# A nanobody against ribosome assembly factor Mrt4

Our target was the fungal ribosome assembly factor Mrt4: MPRAKRAQVVSLTKVKSKGRDGRKQTMEAIREAIDTYDHVWVFSVHNMRNQYLKQVRNEFRTSRFFFGANRVMAKALGNTAEDEVAENIHKVSEKLVGDVGLLFTNQSVEETQKWFDQFTKDDYARAGTVATYRVVITAGEVLRGYTKEPFPNNMEPQLRQLGMPTMLRQGKITIDYDYVICEEGDKLTPQQAHLLKHFWEKMAVFKIKLLACYHKSSGELVGYAEESNDETNGESNDELGDEDGDESME

We started from this nanobody: QVQLVESGGGLVQAGGSLRLSCAASGFEFFLYPAAWFRRAPGKEREFVAYILQSGSKIEYTDSVKGRFTISRDHAKNTVSLQMNSLRPEDTAVYYCAKKRSSYGDDYGYWGQGTRVTVSA

Predicted complex (target, then binder):
Amino acid sequence: MPRAKRAQVVSLTKVKSKGRDGRKQTMEAIREAIDTYDHVWVFSVHNMRNQYLKQVRNEFRTSRFFFGANRVMAKALGNTAEDEVAENIHKVSEKLVGDVGLLFTNQSVEETQKWFDQFTKDDYARAGTVATYRVVITAGEVLRGYTKEPFPNNMEPQLRQLGMPTMLRQGKITIDYDYVICEEGDKLTPQQAHLLKHFWEKMAVFKIKLLACYHKSSGELVGYAEESNDETNGESNDELGDEDGDESME
Amino acid sequence: QVQLVESGGGLVQAGGSLRLSCAASGFEFFLYPAAWFRRAPGKEREFVAYILQSGSKIEYTDSVKGRFTISRDHAKNTVSLQMNSLRPEDTAVYYCAKKRSSYGDDYGYWGQGTRVTVSA
Repeated sequence: MPRAKRAQVVSLTKVKSKGRDGRKQTMEAIREAIDTYDHVWVFSVHNMRNQYLKQVRNEFRTSRFFFGANRVMAKALGNTAEDEVAENIHKVSEKLVGDVGLLFTNQSVEETQKWFDQFTKDDYARAGTVATYRVVITAGEVLRGYTKEPFPNNMEPQLRQLGMPTMLRQGKITIDYDYVICEEGDKLTPQQAHLLKHFWEKMAVFKIKLLACYHKSSGELVGYAEESNDETNGESNDELGDEDGDESME
Repeated sequence: QVQLVESGGGLVQAGGSLRLSCAASGFEFFLYPAAWFRRAPGKEREFVAYILQSGSKIEYTDSVKGRFTISRDHAKNTVSLQMNSLRPEDTAVYYCAKKRSSYGDDYGYWGQGTRVTVSA
């Protein structure tokens, strides 16, 4: 009889359960934001990075951001026409699938769209993500970046440990044949992600996509994203307890 | 359907300007670096301009620096090439592509291209 060794549905530690109070505070904040702001945006985040989200929050410091906890956000707005807190706002709740959040703002639609379109940040891809293009290191001296800078010699063992068939020749790190770090579509291993970082290959992009905007004055929800994102991991945001993971205490 | 469609070509006199556009459908263009290439009659395809996903890094071939500007619009899912001070040697079919390899000229999803003719 296999059994789950980790029962993180409820913490068994001495940590006080602040989940109910935290959720209640979040719901109250959302309901206050409905009263304060004219526009409610549903947005998604590609390649989340806390550093860049902080910059977004600072830019929109007079607005309110809520990210994660889809069930809490949906409950705050209402899940049906019968329990919604504003006209047609339950349609916003229907959009809360996957890695999404809410932005409450009085900024115009055009200004908001322009800012988020321009706020795009390149970063290194993390292990477990899908490579968006092939990366090849050509035979000869191993160089990195557009400036084609050599590695310090003491890095050769680390490159070899990450899987590159490097050697030192006359004080230069070399490879005899082209080496493919990754192919487009690869689910990146930790070794591949480390190599991409060593070669200064910023393959990931942080971007907030504006999916839809609800207008409080009219009750209208205007969509801006065309593609269905139902085939992504929409359920992952719905499970607040999933973050505790699966490490059975005992 | 995944594809790239170039537009904006045409006939123009030397010294004139054109703006090329490349629209992506079936995928999100902002996930990939993009480039413009061109093929003059009787010649091989040559690199023109490159833009990183965020637009933070841009490169041009030497012959177009100062005259051409690559840009992208993530909301419209497009990449554009503003071509100013056009010369007869800029006459070519222009193609856009998304990056497939970080080293070398390996780009994919070539469209039909858009023809640019610059008359003396």

Every structure and binding effect here came from prediction rather than measurement.

## The three binding loops

Let's begin with a variant that changed tyrosine 32 to alanine in CDR1 and serine 101 to aspartate in CDR3, numbering sequentially along each chain. Tyr32 rested against the target's Thr132, while Ser101 only grazed its Arg134 and Val136. Predicted binding was weaker. No reliable complex emerged to show which mutation mattered, and the starting sequence remained our working design.

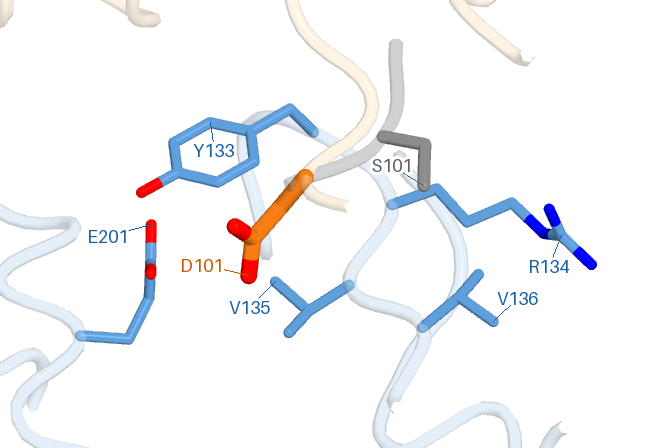
Serine 101 (gray) to aspartate (orange), with target residues including Arg134, Val136 and Glu201 in blue. Only one of the repeated predictions is pictured each time, with dashes for its possible hydrogen bonds; only those that persist from model to model count as bonds in the text.

Over in CDR2, the next variant changed serine 56 to methionine, replacing a hydrogen-bond partner of the target's Asp122. This was expected to hurt binding, and the nanobody could not be placed with confidence. A small hydroxyl suits a carboxylate, so a long, greasy side chain was probably a poor substitute.

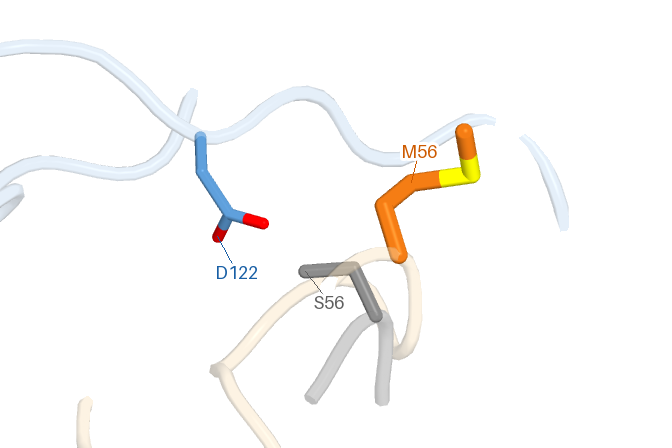
Serine 56 to methionine, beside the target's Asp122.

What about a charge reversal, glutamate 59 to arginine? The glutamate made only glancing contact with the target's Tyr146. Predicted affinity was essentially unchanged, so the mutation was not kept. Arginine did lie against that ring, and the binder's Asp106 gained a salt bridge to the target's Arg134, but the added contacts brought no evident benefit.

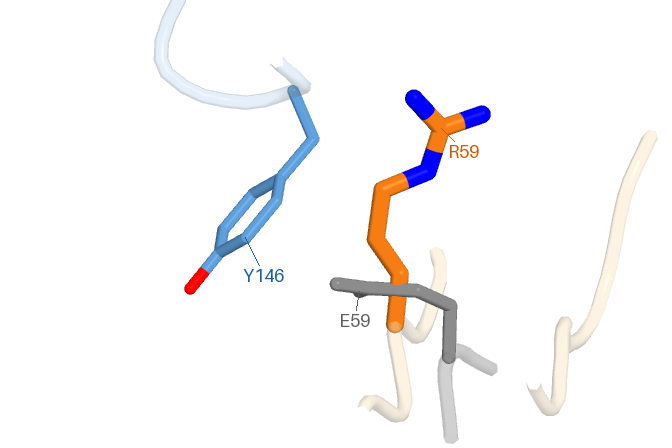
Glutamate 59 to arginine, beside the target's Tyr146.

Next came phenylalanine 30 to glutamate together with glutamine 53 to arginine. Phe30 nestled among the target's His46, Val205, Lys207 and Lys209. Gln53 also leaned on Val205 and hydrogen-bonded to the target backbone at Met203. The result was a large predicted loss, with no trustworthy structure to inspect. Putting charges around a nonpolar valine may have been costly, though either mutation could have been responsible.

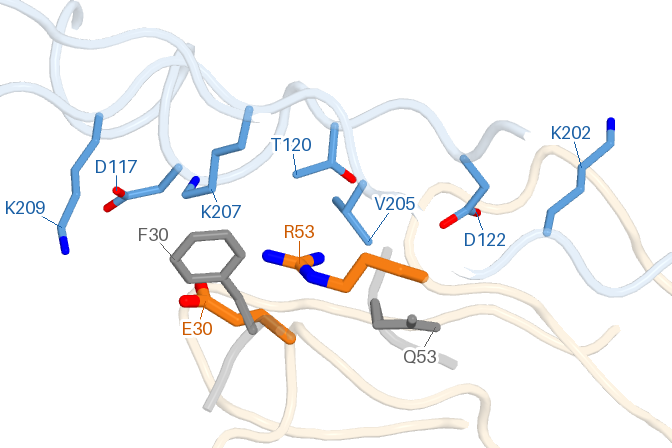
Phenylalanine 30 to glutamate and glutamine 53 to arginine, with the target's Lys202, Val205, Lys207 and Lys209.

Now take glutamine 53 to glycine alone, which removed the side chain that reached the target's Met203 and Val205. Predicted affinity decreased sharply, and the binding geometry became uncertain. The likely cost was the glutamine's hydrogen bond and packing, although glycine may also have loosened the loop.

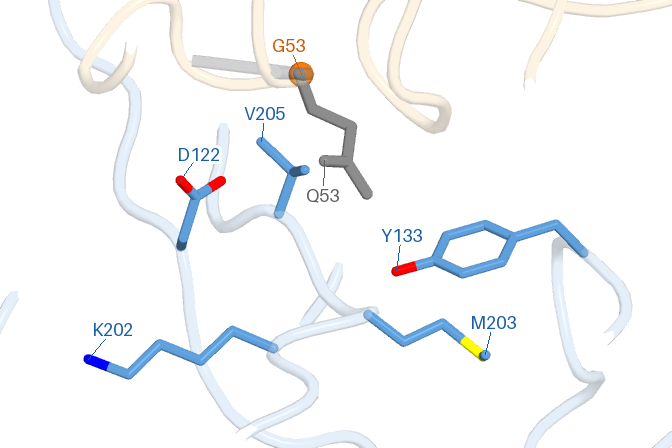
Glutamine 53 to glycine, near the target's Lys202, Met203 and Val205.

Another variant changed tyrosine 32 to arginine and tyrosine 103 to phenylalanine. The first ring lay on the target's Thr132, the second on its Val136 and Ile137. Together, the mutations were predicted to diminish binding. No dependable pose came back, and although losing the ring at 32 was chemically the bigger change, the missing hydroxyl at 103 could have mattered too.

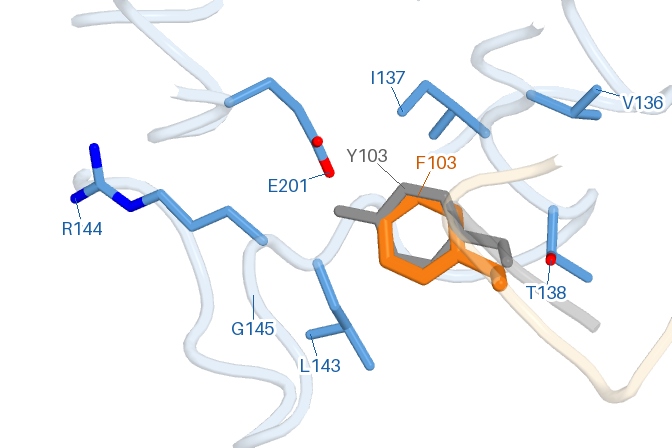
Tyrosine 103 to phenylalanine, near the target's Val136, Ile137 and Thr138.

Then CDR3 received more aromatic bulk, through serine 102 to tryptophan and aspartate 106 to phenylalanine. Ser102 shared a backbone-to-backbone hydrogen bond with the target's Arg134 and touched its Val135, while Asp106 had no consistent partner. Predicted binding stayed about level, and neither mutation was retained. Trp102 settled on the target's Val136 in place of the old contacts, perhaps an even trade, and Phe106 found no lasting contact.

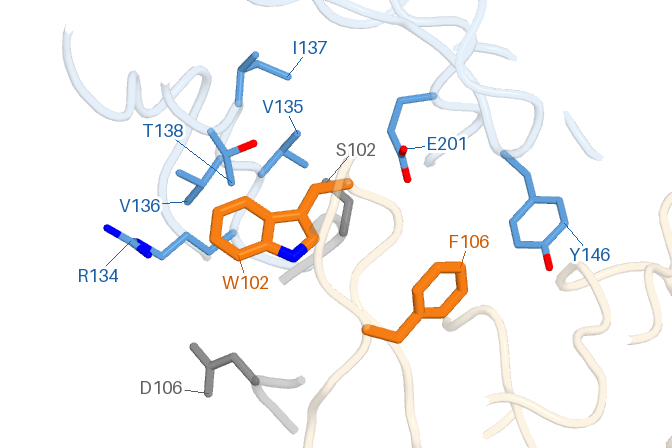
Serine 102 to tryptophan and aspartate 106 to phenylalanine, with the target's Arg134, Val135 and Val136.

## Around the target's Asp122 and Val205

Consider serine 54 to histidine, paired with tyrosine 103 to phenylalanine. Ser54 sat against the target's Thr120 and hydrogen-bonded to its Asp122 through both backbone and side chain. Tyr103, as we saw, covered the target's Val136 and Ile137. Predicted binding was far weaker, and the complex was poorly defined. A histidine ring may have crowded the serine's site, but this pair could not establish that.

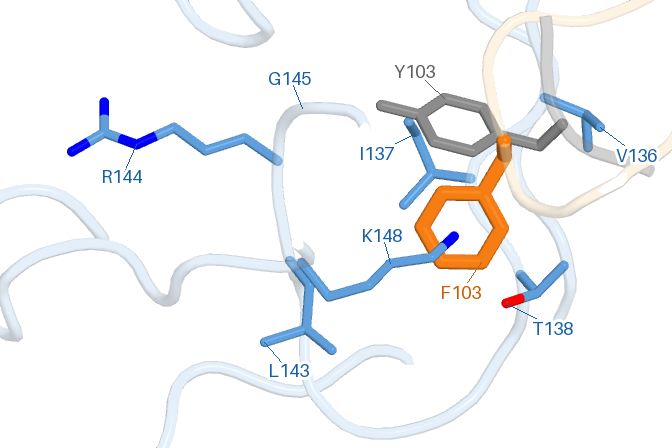
Tyrosine 103 to phenylalanine, with the target's Val136, Ile137 and Leu143.

Back in CDR1, leucine 31 to serine altered a residue that merely brushed the target's Thr132 and Val205. Predicted affinity decreased steeply, leaving no credible binding arrangement. Such light contacts did not explain so large an effect; a change in the loop's shape was one possibility.

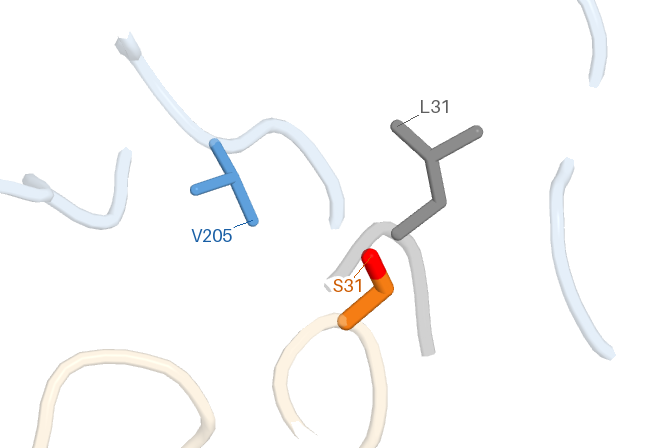
Leucine 31 to serine, near the target's Val205.

Serine 54 to asparagine came on its own, at the position that engaged the target's Thr120 and Asp122. It was expected to hurt binding badly, and the nanobody's placement was unreliable. Asparagine can form hydrogen bonds too, so polarity apparently was not enough, and its extra bulk was the likelier problem.

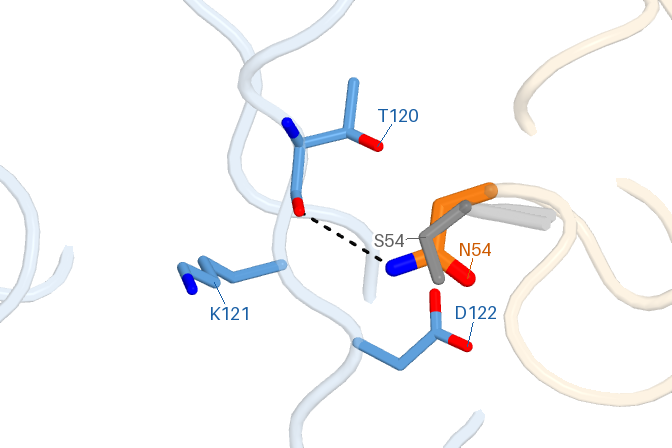
Serine 54 to asparagine, beside the target's Thr120, Lys121 and Asp122.

Still on the starting sequence, we come to leucine 31 to lysine with lysine 57 to glutamate. Leu31 skimmed the target's Thr132 and Val205, and Lys57 scarcely reached its Tyr146. Predicted affinity increased, and this became the working design.

Lys31 only grazed the target's Thr132, and Glu57 its Lys202. The framework's Ala75 also exchanged a backbone hydrogen bond to the target's Asp117 for packing against it. An acid near Lys202 may have improved the charge match, and lysine's long stem may have preserved something of leucine that serine could not. Neither mutation was tested alone.

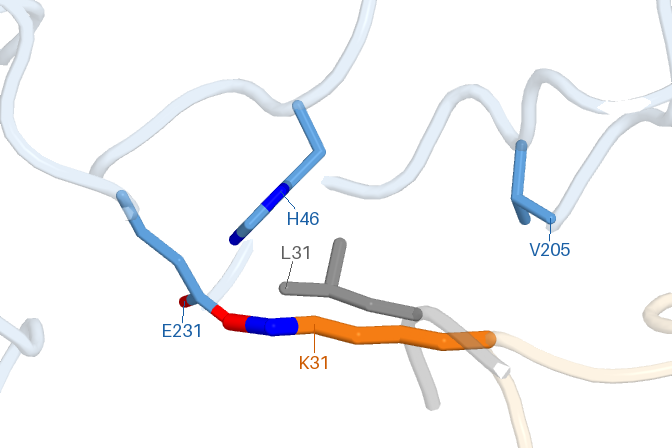
Leucine 31 to lysine, with the target's His46, Val205 and Glu231.

On that background came serine 54 to aspartate and serine 102 to tyrosine. Ser54 was tucked against the target's Thr120 and Lys121 and hydrogen-bonded to its Asp122, while Ser102 bonded to the target backbone at Val136. The predicted loss was large, and no convincing complex resulted. Aspartate probably brought both crowding and charge repulsion beside Asp122, though the tyrosine may have contributed.

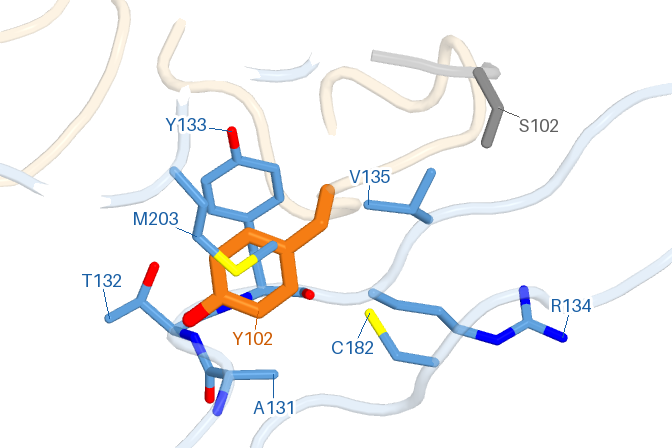
Serine 102 to tyrosine, with the variant laid onto the earlier design's pose near the target's Tyr133, Arg134 and Val135.

## The base of CDR1 and its CDR3 neighbors

Alanine 34 to methionine enlarged a residue that had no regular contact with the target. It was predicted to boost binding, and it joined the working design. Methionine made no steady contact either. However, the binder's Phe30 regained the packing on the target's His46 and Lys209 seen at the start, while the framework's His74 lost its packing on the target's Thr120. The effect was presumably indirect, perhaps through better support beneath CDR1.

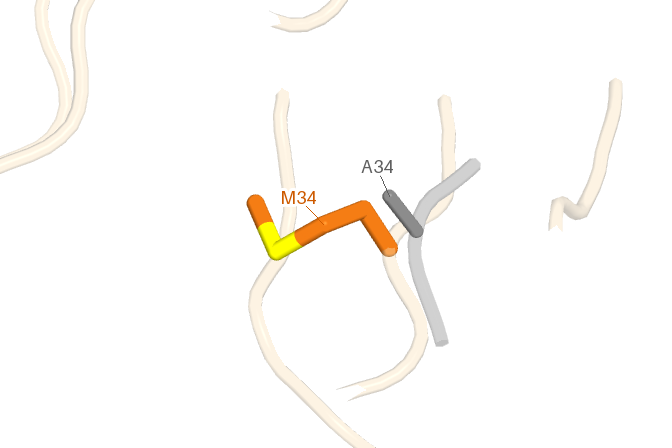
Alanine 34 to methionine, with no target residue close enough to draw.

Next, tyrosine 103 to glutamine came with glycine 104 to lysine. Tyr103 rested on the target's Val136, and Gly104 had no stable partner. Predicted binding was stronger, so both mutations were carried forward.

Gln103 still lay against Val136, so that contact did not require a ring. Lys104 held no persistent contact, though it might have felt the attraction of the target's Asp178. Meanwhile, the binder's Tyr50 left the target's Tyr146, and a salt bridge that Glu57 had by then formed with the target's Lys202 disappeared. The contacts alone did not account for this predicted gain.

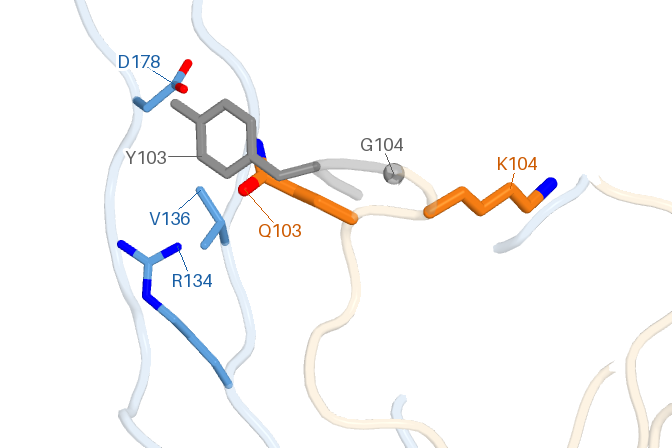
Tyrosine 103 to glutamine and glycine 104 to lysine, with the target's Arg134, Val136 and Asp178.

How about tyrosine 32 to phenylalanine with arginine 100 to histidine? Tyr32 leaned on the target's Thr132, and Arg100 paired its backbone with that of the target's Arg134. Predicted affinity decreased, and the working design stood.

Both contacts survived, and salt bridges even appeared from the binder's Glu57 and Lys104 to the target's Lys202 and Asp178, respectively. But Phe30 lost the target's Lys209, and Ser56 lost its packing and backbone hydrogen bond with the target's Asp122. Those losses may have outweighed the bridges, which often contribute little when exposed to water.

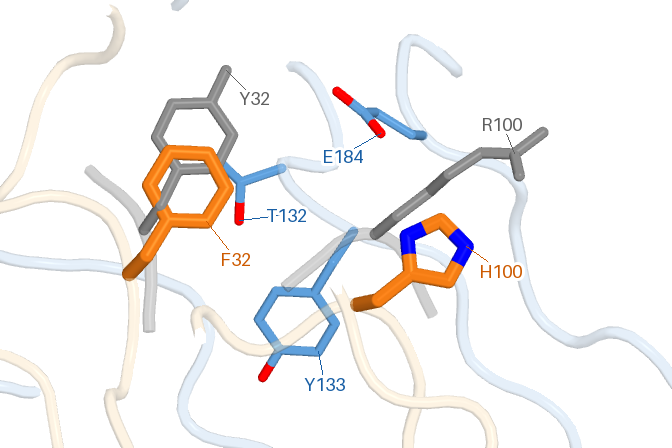
Tyrosine 32 to phenylalanine and arginine 100 to histidine, with the target's Thr132, Tyr133 and Glu184.

A related variant combined tyrosine 32 to histidine with serine 101 to tyrosine. Tyr32 again sat on the target's Thr132, while Ser101 lightly touched its Tyr133 and Arg134. This pair was expected to hurt binding and was set aside. His32 kept the threonine contact, and both Tyr101 and the binder's Phe47 met the target's Tyr146. Yet Lys99, Arg100 and Ala75 lost their respective holds on the target's Tyr133, Arg134 and Asp117, suggesting that the nanobody had shifted at the expense of existing contacts.

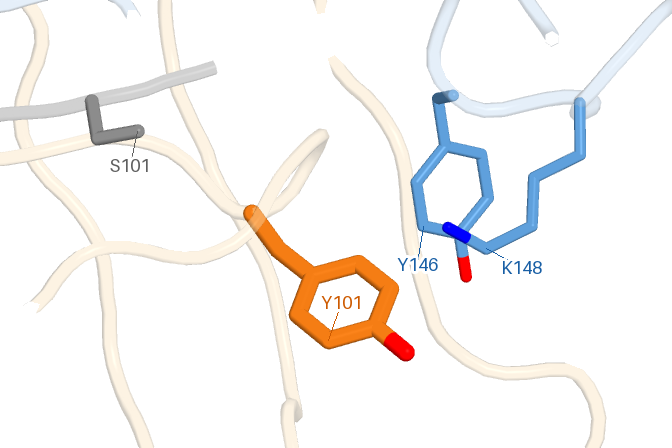
Serine 101 to tyrosine, with the old binder laid onto the new pose near the target's Tyr146 and Lys148.

## The CDR2 turn

Now consider serine 54 to alanine. In the working design, this serine fitted against the target's Thr120 and Lys121, with hydrogen bonds to Thr120, Asp122 and the Lys121 backbone. Predicted affinity hardly moved, and serine stayed. Alanine packed along the same stretch and kept the backbone hydrogen bond to Asp122, while the binder's Gly55 added its own. Set beside histidine, asparagine and aspartate, this suggested that small size mattered more than the hydroxyl.

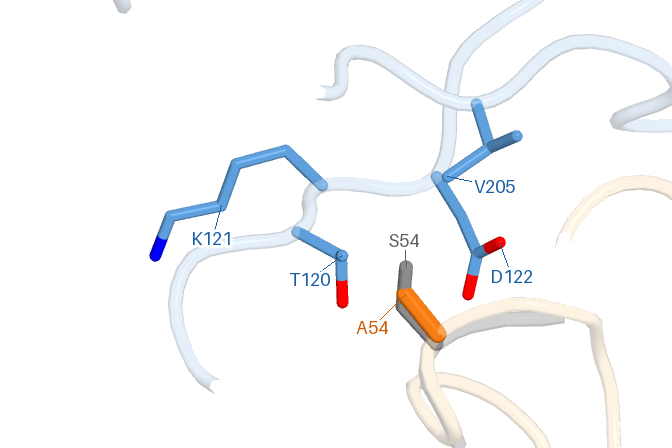
Serine 54 to alanine, near the target's Thr120, Lys121 and Asp122.

## The whole interface

The best design overall carried leucine 31 to lysine, alanine 34 to methionine, lysine 57 to glutamate, tyrosine 103 to glutamine and glycine 104 to lysine. Its predicted binding was far stronger than the start's, and its interface was modelled with confidence.

Here was its sequence: QVQLVESGGGLVQAGGSLRLSCAASGFEFFKYPMAWFRRAPGKEREFVAYILQSGSEIEYTDSVKGRFTISRDHAKNTVSLQMNSLRPEDTAVYYCAKKRSSQKDDYGYWGQGTRVTVSA

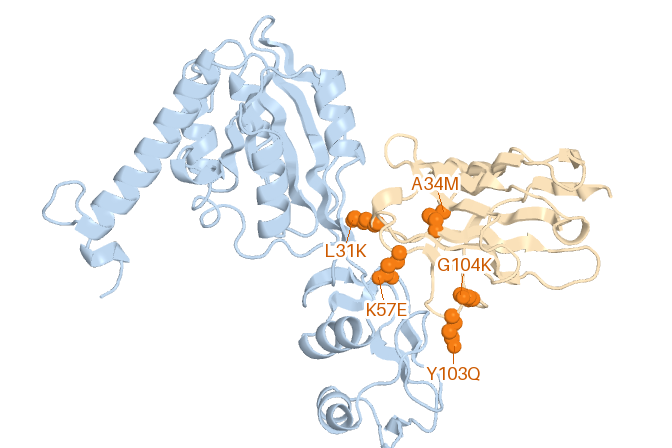
The final complex, with the target pale blue, the binder pale orange and side chains that differ from the start as orange spheres.

So what did Mrt4 want from a binder? The predictions favored a close-fitting CDR2: glutamine at 53 to reach the target backbone at Lys202 and Met203, serine or alanine at 54 against its Thr120 to Asp122 stretch, and a small hydrogen-bonding residue at 56 beside Asp122.

In CDR1, the favored design kept Phe30 against the target's His46, Val205, Lys207 and Lys209, and Tyr32 on its Thr132, although both were only ever mutated in pairs. A long side chain seemed to suit position 31, where lysine ended up against the target's His46, and methionine at 34 was expected to help from behind the interface. CDR3 held the target's Arg134 through the backbone at 100 and 102 and accepted more side-chain variety. Glutamine 103 with lysine 104 was favored as a pair, as was lysine 31 with glutamate 57.

The predictions argued against residues larger than serine at 54, glycine at 53, methionine at 56, serine at 31, and glutamate at 30 combined with arginine at 53. They also gave no reason to chase the target's Tyr146 or extra salt bridges, especially at the expense of the packing and backbone hydrogen bonds already in place.